# Fitting a minibinder to serine acetyltransferase

A tryptophan in a loop near the start of the target chain is the landmark of this site on serine acetyltransferase from Prevotellaceae. Two helices of a 77-residue minibinder gather around its ring, while a third lies across a neighbouring hydrophobic surface.

Target sequence: MWITTWLDGGFHFLFWLRLSNCNNLLVGGVSRFFYQILGLKYQISIHRQTKIGYGLRIVHNGPIVINVSATIGDNVDIYQYTTIGSMFLKAAQIGNNVYIGPSVCIVEDVKIGDGVTIGAGSVIVKDVEEGCTVAGNPAKVISHKEPGRLVWRRWNREWNKYNKK

Starting binder: SSIKEDIADALMEFVQYAEDKREEADDDDDDDDDEIDSALSMASTMMDFVKSNDDDFSNSEIAQLMSLFLQFFFFQQ

Predicted structure:
């Protein structure tokens, strides 16, 4: 079979993105090739040097645009048609266990706290306190209940640290 | 980070992803289950190889690992 049917395009893209930063010419070179092809195929525009924590989940492929100056924590869910933009290389700093719904725009120079839920179609124009749910354009806090409730999976980093030691 | 670290990190995300997909497959598509099991077996083999080697990989070992990744992602049997 030419294509694996259970494999999400977003995860496939991220696999090669992770390895594209490897210093080895073979690993890095081959990985950058597939990362670029899959980025075009799935319309996922994320620079390979963007700081992305463990467990990023690209739920429904692209289109997605994330500026290289963004930082993304662990176990963030991101949906399609979402833009994390910047004009001055100060794109958003996004914490851990954050849910970013579809069609969200996040302006630069904002901090998104851990456990934040961003409702579909929201435009984030200022910092969002940890644990809040926000929605709308401009986004407003609509709940403080159940931080991180929509983040579907939370992968454990501890195995990697154990294996290094 | 070393080549070994980079590969181990990618494999760990892959293993957790494959395990999640297997658990999500309450559905009865046997072909998907077989592919996921094969992928997990391959990832486990690669991880054992990574764990058993204290030094960074030789060019030959890297070529083997890249071939296995390409086989898994693009050439299922």
């Amino acid at each position: 079979m030419w294509i694996t049917t259970w494999l999400d395009g977003g995860f496939h893209f991220l696999f090669w993105l992770r390895l594209s930063n490897c210093n080895n010419l073979l690993v890095g070179g081959v990985s950058r090739f597939f990362y670029q092809i899959l980025g075009l195929k799935y319309q996922i525009s994320i620079h390979r040097q963007t700081k992305i924590g463990y467990g990023l989940r690209i739920v429904h492929n692209g289109p997605i645009v994330i500026n290289v100056s963004a930082t993304i924590g662990d176990n963030v869910d991101i949906y399609q048609y979402t833009t994390i933009g910047s004009m001055f290389l100060k794109a958003a700093q996004i914490g851990n266990n954050v849910y970013i719904g579809p069609s969200v725009c996040i302006v630069e120079d904002v901090k998104i706290g851990d456990g934040v839920t961003i409702g579909a179609g929201s435009v984030i124009v200022k910092d969002v306190e940890e644990g809040c749910t926000v929605a709308g354009n401009p986004a407003k806090v609509i709940s403080h209940k159940e931080p991180g409730r929509l983040v579907w999976r939370r992968w454990n980093r501890e195995w990697n640290k154990y294996n290094k030691k | 980070s070393s080549i070994k670290e980079d590969i181990a990190d990618a494999l760990m995300e892959f293993v957790q992803y494959a395990e999640d997909k297997r658990e999500e497959a309450d559905d009865d598509d046997d072909d998907d289950d077989d592919e996921i099991d094969s992928a997990l077996s391959m990832a486990s083999t690669m991880m054992d190889f990574v764990k058993s080697n204290d030094d960074d990989f030789s060019n030959s070992e890297i070529a083997q690992l890249m071939s296995l990744f390409l086989q898994f992602f693009f050439f299922q049997q």

All structures and binding changes here are computed by a model, not measured. Each design is built on the current lead, the best-ranked sequence so far, and compared with it.

## Lys21His

Problem: What does Lys21His do in the binder's first helix?

Solution: The predicted effect is strongly negative. Lysine rests against target Trp6 and forms a salt bridge with target Asp8. Histidine keeps the Trp6 contact and reaches target Trp152, but the bridge disappears, as do the contacts of binder Tyr17 and Asp20 with target Trp155. A shorter, mostly neutral side chain probably cannot replace lysine's charge.

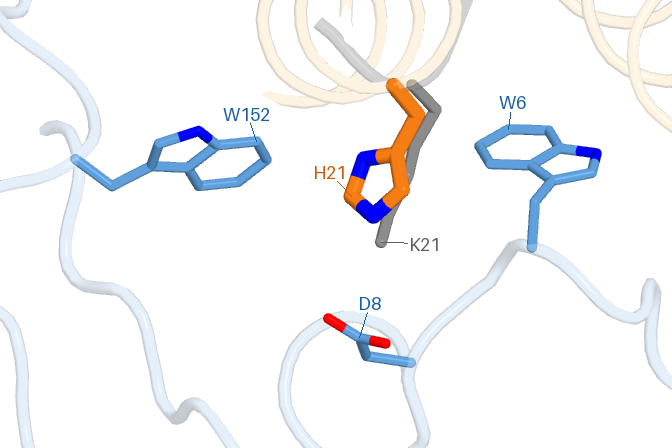
Lys21His beside target Trp6, Asp8 and Trp152, with the old side chain gray, the new one orange and target residues blue. Each close-up shows one of several predicted models, with close polar atoms joined by dashes; the description keeps to bonds found in a majority of the models.

## Ser1Tyr and Phe73Tyr

Problem: How does the binder fare with Ser1Tyr at its tip and Phe73Tyr in helix 3?

Solution: It ranks far worse. Tyr1 gains a hydrogen bond to target Arg157. Phe73 lies among target Leu7, His12, Phe15 and Trp16, whereas Tyr73 retains only His12 and Trp16. The added hydroxyl may suit this largely nonpolar pocket poorly, though neither mutation is tested alone.

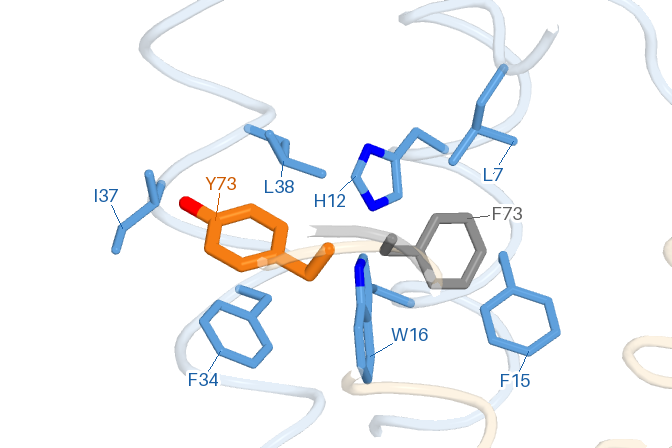
Phe73Tyr with target Leu7, His12, Phe15 and Trp16.

## Asp9Glu and Phe73Met

Problem: What follows from pairing Asp9Glu in helix 1 with Phe73Met?

Solution: Predicted binding is about the same, so the starting design remains the current lead. Asp9 only grazes target Asn160, while the longer glutamate leans on target Trp159. Met73 preserves the contacts with target Leu7, His12, Phe15 and Trp16, suggesting that a flexible hydrophobic chain can stand in for the ring.

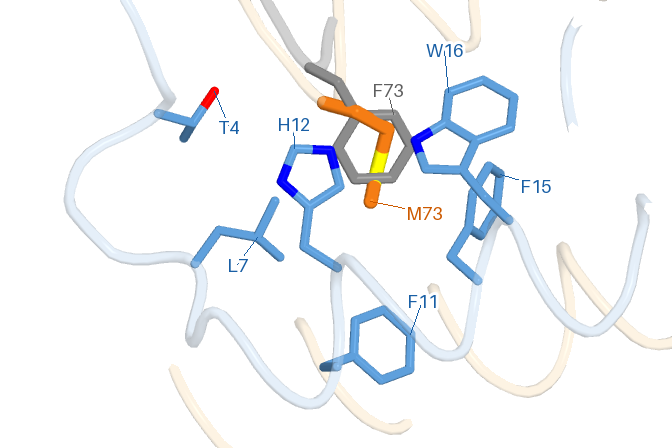
Phe73Met among target Leu7, His12, Phe15 and Trp16.

## Phe14His and Gln76Arg

Problem: Where does a design rank with Phe14His in helix 1 and Gln76Arg in the tail?

Solution: It ranks far worse. In the current lead, Phe14 sits against target Trp6 and Phe11, and Gln76 touches target Thr4. The variant cannot be placed reliably, so its contacts are unknown. A more polar ring within the aromatic cluster is a plausible cause, but the arginine may contribute.

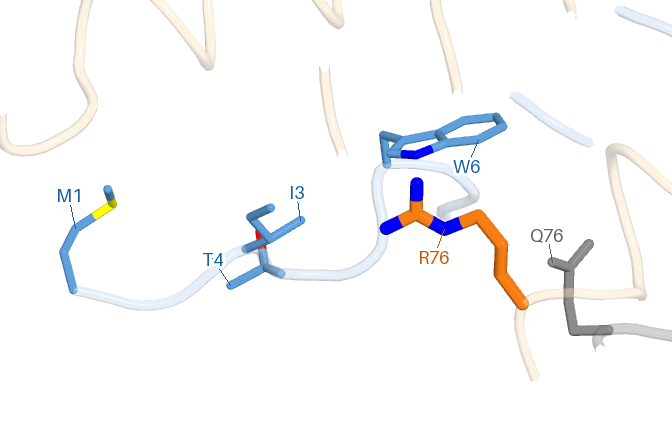
Gln76Arg near target Met1, Ile3, Thr4 and Trp6.

## Phe14Gln

Problem: What does Phe14Gln do on its own?

Solution: It is predicted to diminish binding greatly. Again no dependable arrangement of the complex emerges, and here a single mutation is responsible. Glutamine, like histidine, is more polar than phenylalanine, so both results suggest that target Trp6 and Phe11 need a broad nonpolar partner.

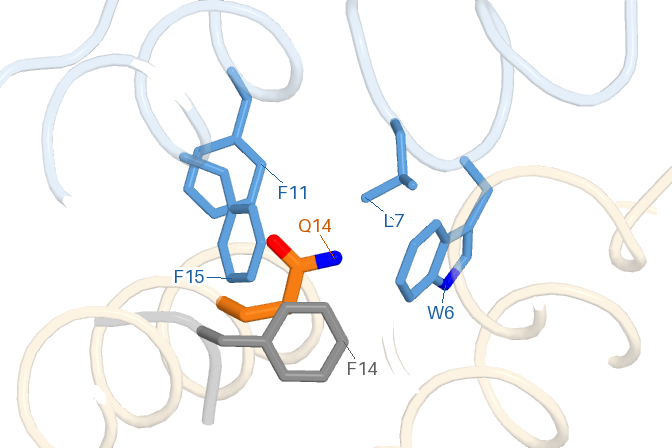
Phe14Gln with target Trp6, Leu7, Phe11 and Phe15.

## Tyr17Met and Phe69Tyr

Problem: How do Tyr17Met in helix 1 and Phe69Tyr in helix 3 affect the design?

Solution: Their predicted effect is large and negative, and the binder's placement becomes uncertain. Tyr17 originally nestles among target Trp6, Leu7, Phe11 and Trp155 and hydrogen-bonds to both the side chain and backbone of target Asp8. Methionine has neither its ring nor its hydroxyl. Phe69 covers target Phe15 and Leu19, where an added hydroxyl could be costly to bury. Either mutation could explain the result.

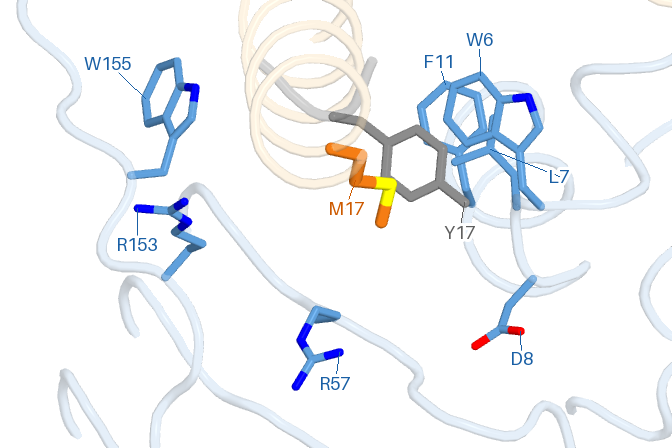
Tyr17Met amid target Trp6, Leu7, Asp8, Phe11 and Trp155.

## Leu70Asn

Problem: What happens when helix 3 carries Leu70Asn?

Solution: The design ranks worse. Leucine spans target Trp16 and Phe34, but asparagine reaches only Phe34. Binder Met66 also loses target Leu26, although binder Met47 gains target Trp159. A polar amide probably covers these aromatic rings less well than leucine's branched hydrocarbon.

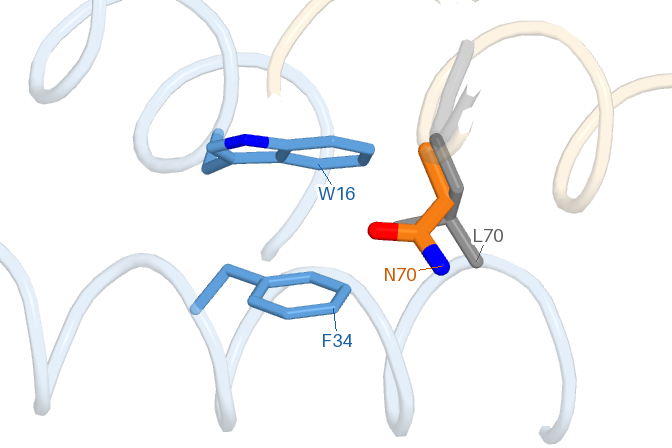
Leu70Asn next to target Trp16 and Phe34.

## Val15Ile and Ile62Leu

Problem: What comes of Val15Ile in helix 1 together with Ile62Leu in helix 3?

Solution: The pair is predicted to boost binding, and this design becomes the current lead. Position 15 has no lasting target contact with either side chain, while position 62 moves from target Asn24 and Leu26 to Val27. Binder Glu13 gains a backbone hydrogen bond to target Tyr54 and binder Met47 meets target Trp159, though binder Glu24 leaves target Trp152. The helices may settle more favorably, but neither mutation can take the credit alone.

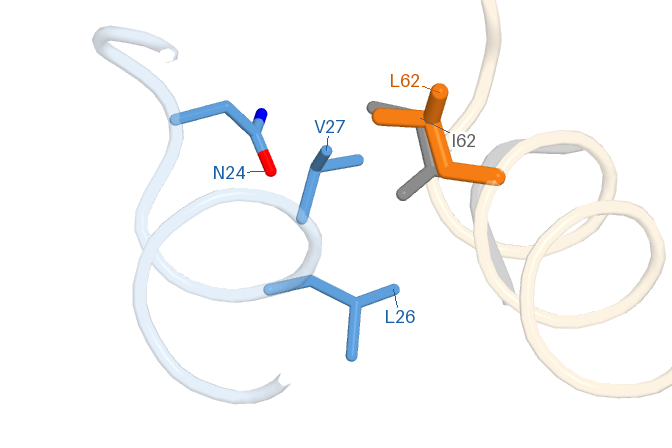
Ile62Leu alongside target Asn24, Leu26 and Val27.

## Asp9Glu and Glu19Lys

Problem: How does the current lead respond to Asp9Glu and Glu19Lys, both in helix 1?

Solution: Its ranking is essentially unchanged, and neither mutation is kept. Asp9 now forms a salt bridge with target Arg157 and a hydrogen bond to target Trp159. Glutamate keeps the bridge and rests against the tryptophan instead. Position 19 makes no consistent target contact with either charge. Binder Glu13 and Gln16 lose hydrogen bonds to target Tyr54 without an evident net cost.

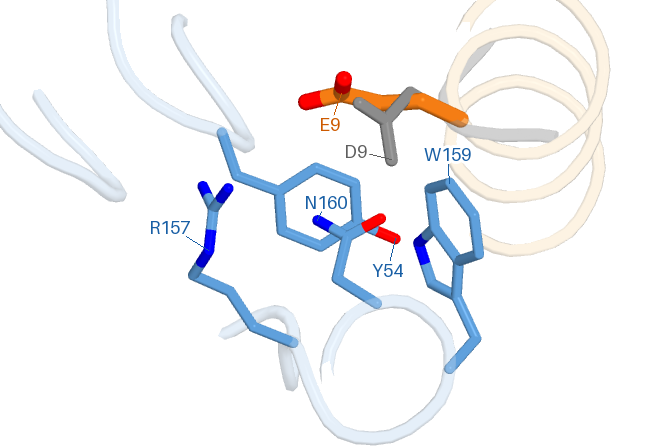
Asp9Glu near target Tyr54, Arg157, Trp159 and Asn160.

## Ala10Val and Phe69Met

Problem: What is the effect of Ala10Val in helix 1 combined with Phe69Met?

Solution: The predicted effect is roughly neutral, and the current lead stands. Binder Ala10 and Phe69 share target Phe15 and Leu19. Valine keeps both and adds target Arg18, whereas methionine lets go of Leu19. Growth at one position may offset shrinkage at the other.

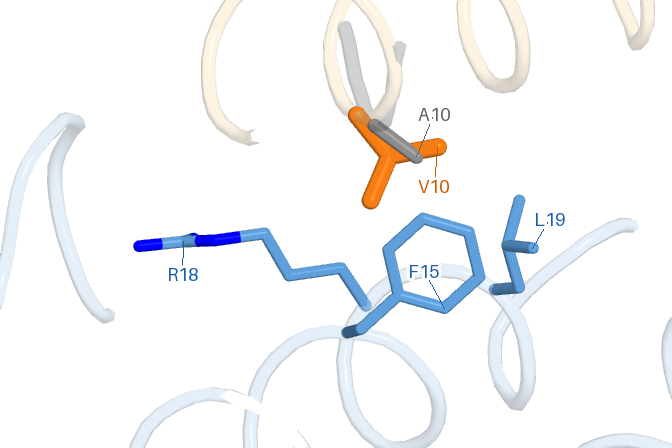
Ala10Val with target Phe15, Arg18 and Leu19.

## Asn59Ala and Met66Gln

Problem: How do Asn59Ala and Met66Gln play out in helix 3?

Solution: They are predicted to diminish binding. Asn59 only brushes target Leu26, so alanine gives up little contact. Met66 fits against target Trp16, Val27 and Val30, while glutamine merely skims target Leu26 and Val30. Losing that hydrophobic cover is the likelier cause, although the mutations are not separated.

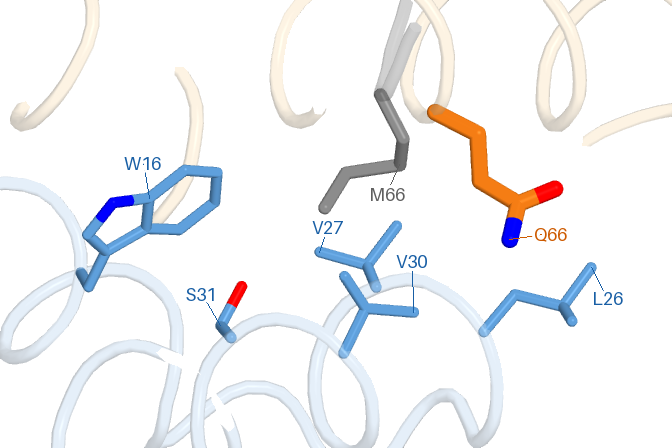
Met66Gln beside target Trp16, Leu26, Val27 and Val30.

## Ile7His and Ala10Leu

Problem: What if helix 1 takes both Ile7His and Ala10Leu?

Solution: The design ranks far worse, with no trustworthy bound position. Beforehand, Ile7 lightly touches target Leu19, and Ala10 tucks against target Phe15 and Leu19. Leucine may be too large for a space that accepted valine alongside Phe69Met, or histidine may disturb the binder's own packing.

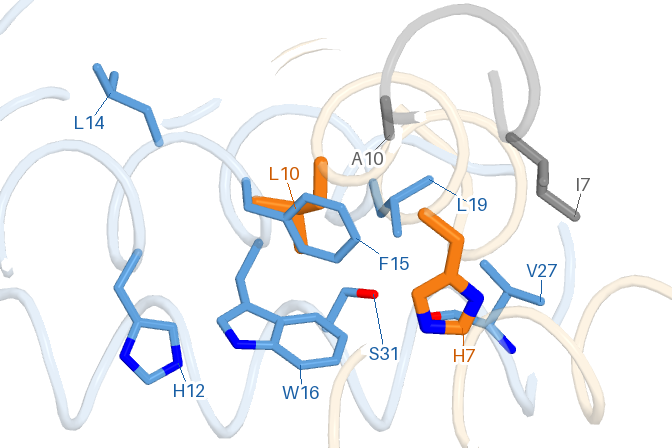
Ala10Leu and Ile7His laid onto the earlier design's pose, with target residues including Phe15, Trp16 and Leu19.

## Asp6Tyr

Problem: What does Asp6Tyr do near the start of the binder's helix 1?

Solution: The predicted effect is positive, and the mutation joins the current lead. Aspartate scarcely reaches target Leu19 and Cys22. Tyrosine lies against target Asn21 and Cys22 and hydrogen-bonds to the Asn21 backbone. Contacts elsewhere shift both ways, but the gain plausibly comes from a longer side chain that offers both a flat surface and a polar tip.

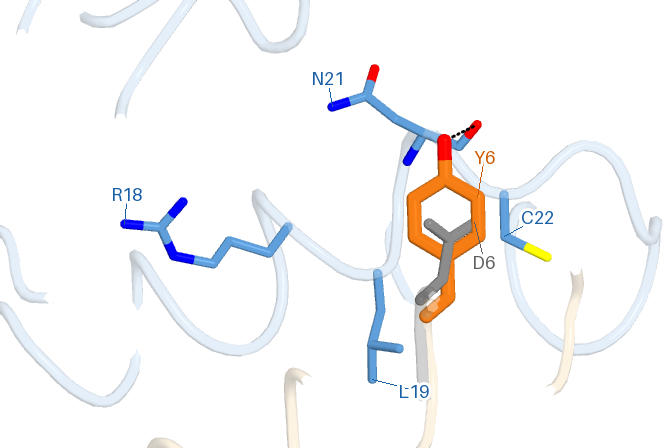
Asp6Tyr with target Arg18, Leu19, Asn21 and Cys22.

## Leu68Gln and Phe72Ile

Problem: Where do Leu68Gln and Phe72Ile in helix 3 leave the design?

Solution: It ranks better, and both mutations are carried forward. Position 68 has no steady partner on the target before or after, and position 72 keeps its backbone hydrogen bond to target Thr4. Neighbouring binder Phe73 gains a backbone hydrogen bond to that threonine, perhaps through a small shift of the helix end. The mutated side chains' contacts do not explain the gain.

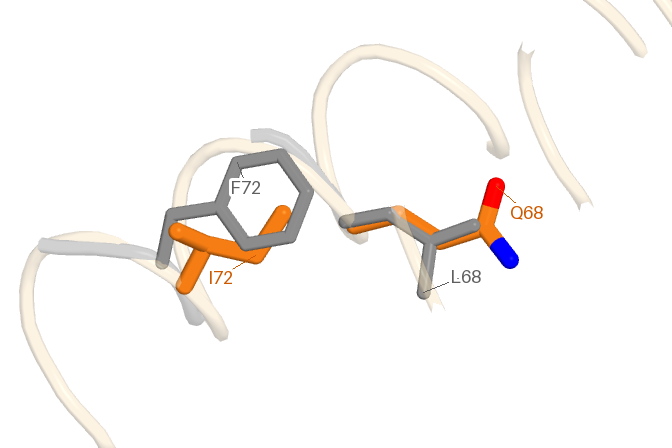
Phe72Ile and Leu68Gln, with no target residue close enough to be drawn.

## Met12Leu and Phe73Met

Problem: How does Met12Leu in helix 1 fare alongside Phe73Met?

Solution: Predicted binding holds about level, so the current lead is retained. Met12 touches target Trp159, and leucine adds target Tyr54, Arg157 and Tyr162. Met73 exchanges target Phe11 for Trp16 and loses the backbone-to-backbone hydrogen bond with target Thr4. Methionine again seems tolerated here, while the wider contacts at position 12 bring no net gain in this pairing.

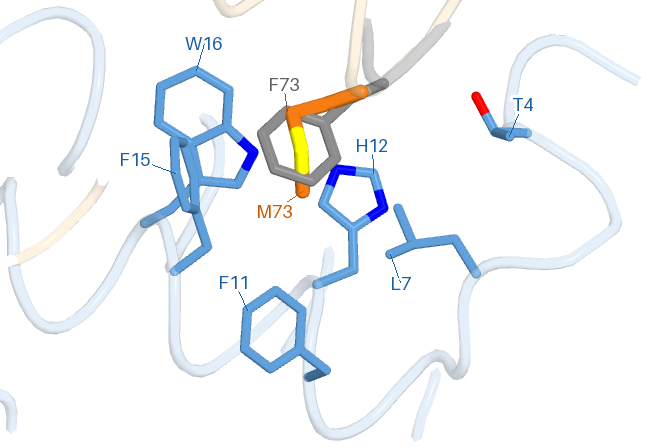
Phe73Met near target Thr4, Leu7, Phe11, His12, Phe15 and Trp16.

## Ala10Met and Glu35Asp

Problem: What results from Ala10Met in helix 1 with Glu35Asp in helix 2?

Solution: Together they are predicted to diminish binding sharply. Met10 keeps alanine's contacts with target Phe15 and Leu19 and adds Arg18, so its contacts show no obvious defect. Glu35 rests on target Trp6, which the shorter aspartate hardly reaches. Looser packing around that tryptophan, crowding at position 10, or both may be responsible.

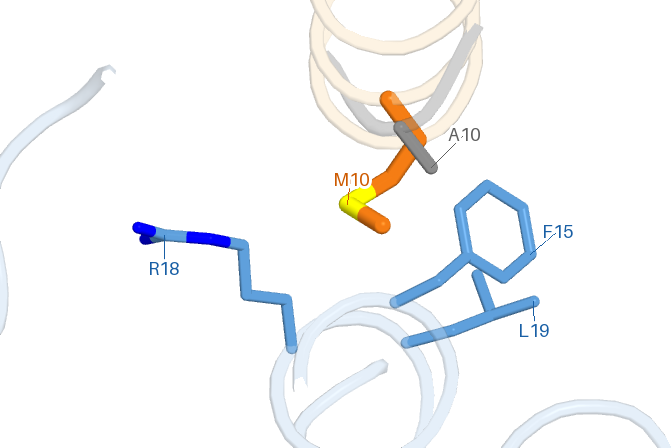
Ala10Met beside target Phe15, Arg18 and Leu19.

## The resulting binder and what the target wants

The best design overall carries Asp6Tyr, Val15Ile, Ile62Leu, Leu68Gln and Phe72Ile. It ranks far better than the start, and its interface is predicted with confidence.

Final binder: SSIKEYIADALMEFIQYAEDKREEADDDDDDDDDEIDSALSMASTMMDFVKSNDDDFSNSELAQLMSQFLQIFFFQQ

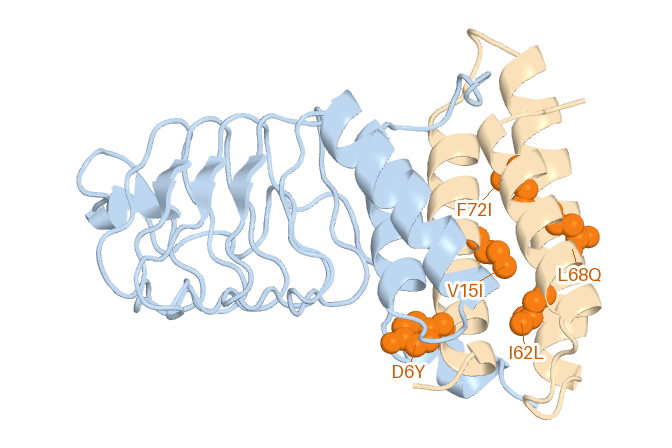
The whole final complex, with the target pale blue, the binder pale orange and side chains that differ from the start as orange spheres.

The predictions favor a binder that encloses target Trp6 and pairs with target Asp8. Single mutations support a nonpolar ring at binder position 14 and a long, positive side chain at 21. Paired mutations suggest, less firmly, keeping binder Tyr17 for its ring and hydroxyl and Glu35 for its reach. At binder position 6, tyrosine is preferred to aspartate beside target Asn21 and Cys22.

Across target Phe15, Trp16, Leu19, Val27 and Phe34, the predictions favor hydrophobic side chains such as binder Leu62, Met66, Phe69, Leu70 and Phe73, with methionine apparently acceptable at 69 and 73. Binder position 10 looks safest as alanine or valine. The changes to avoid are polar groups at binder positions 14 and 70, and probably at 66, 69 and 73, along with long side chains at 10 and anything that breaks the salt bridge to target Asp8.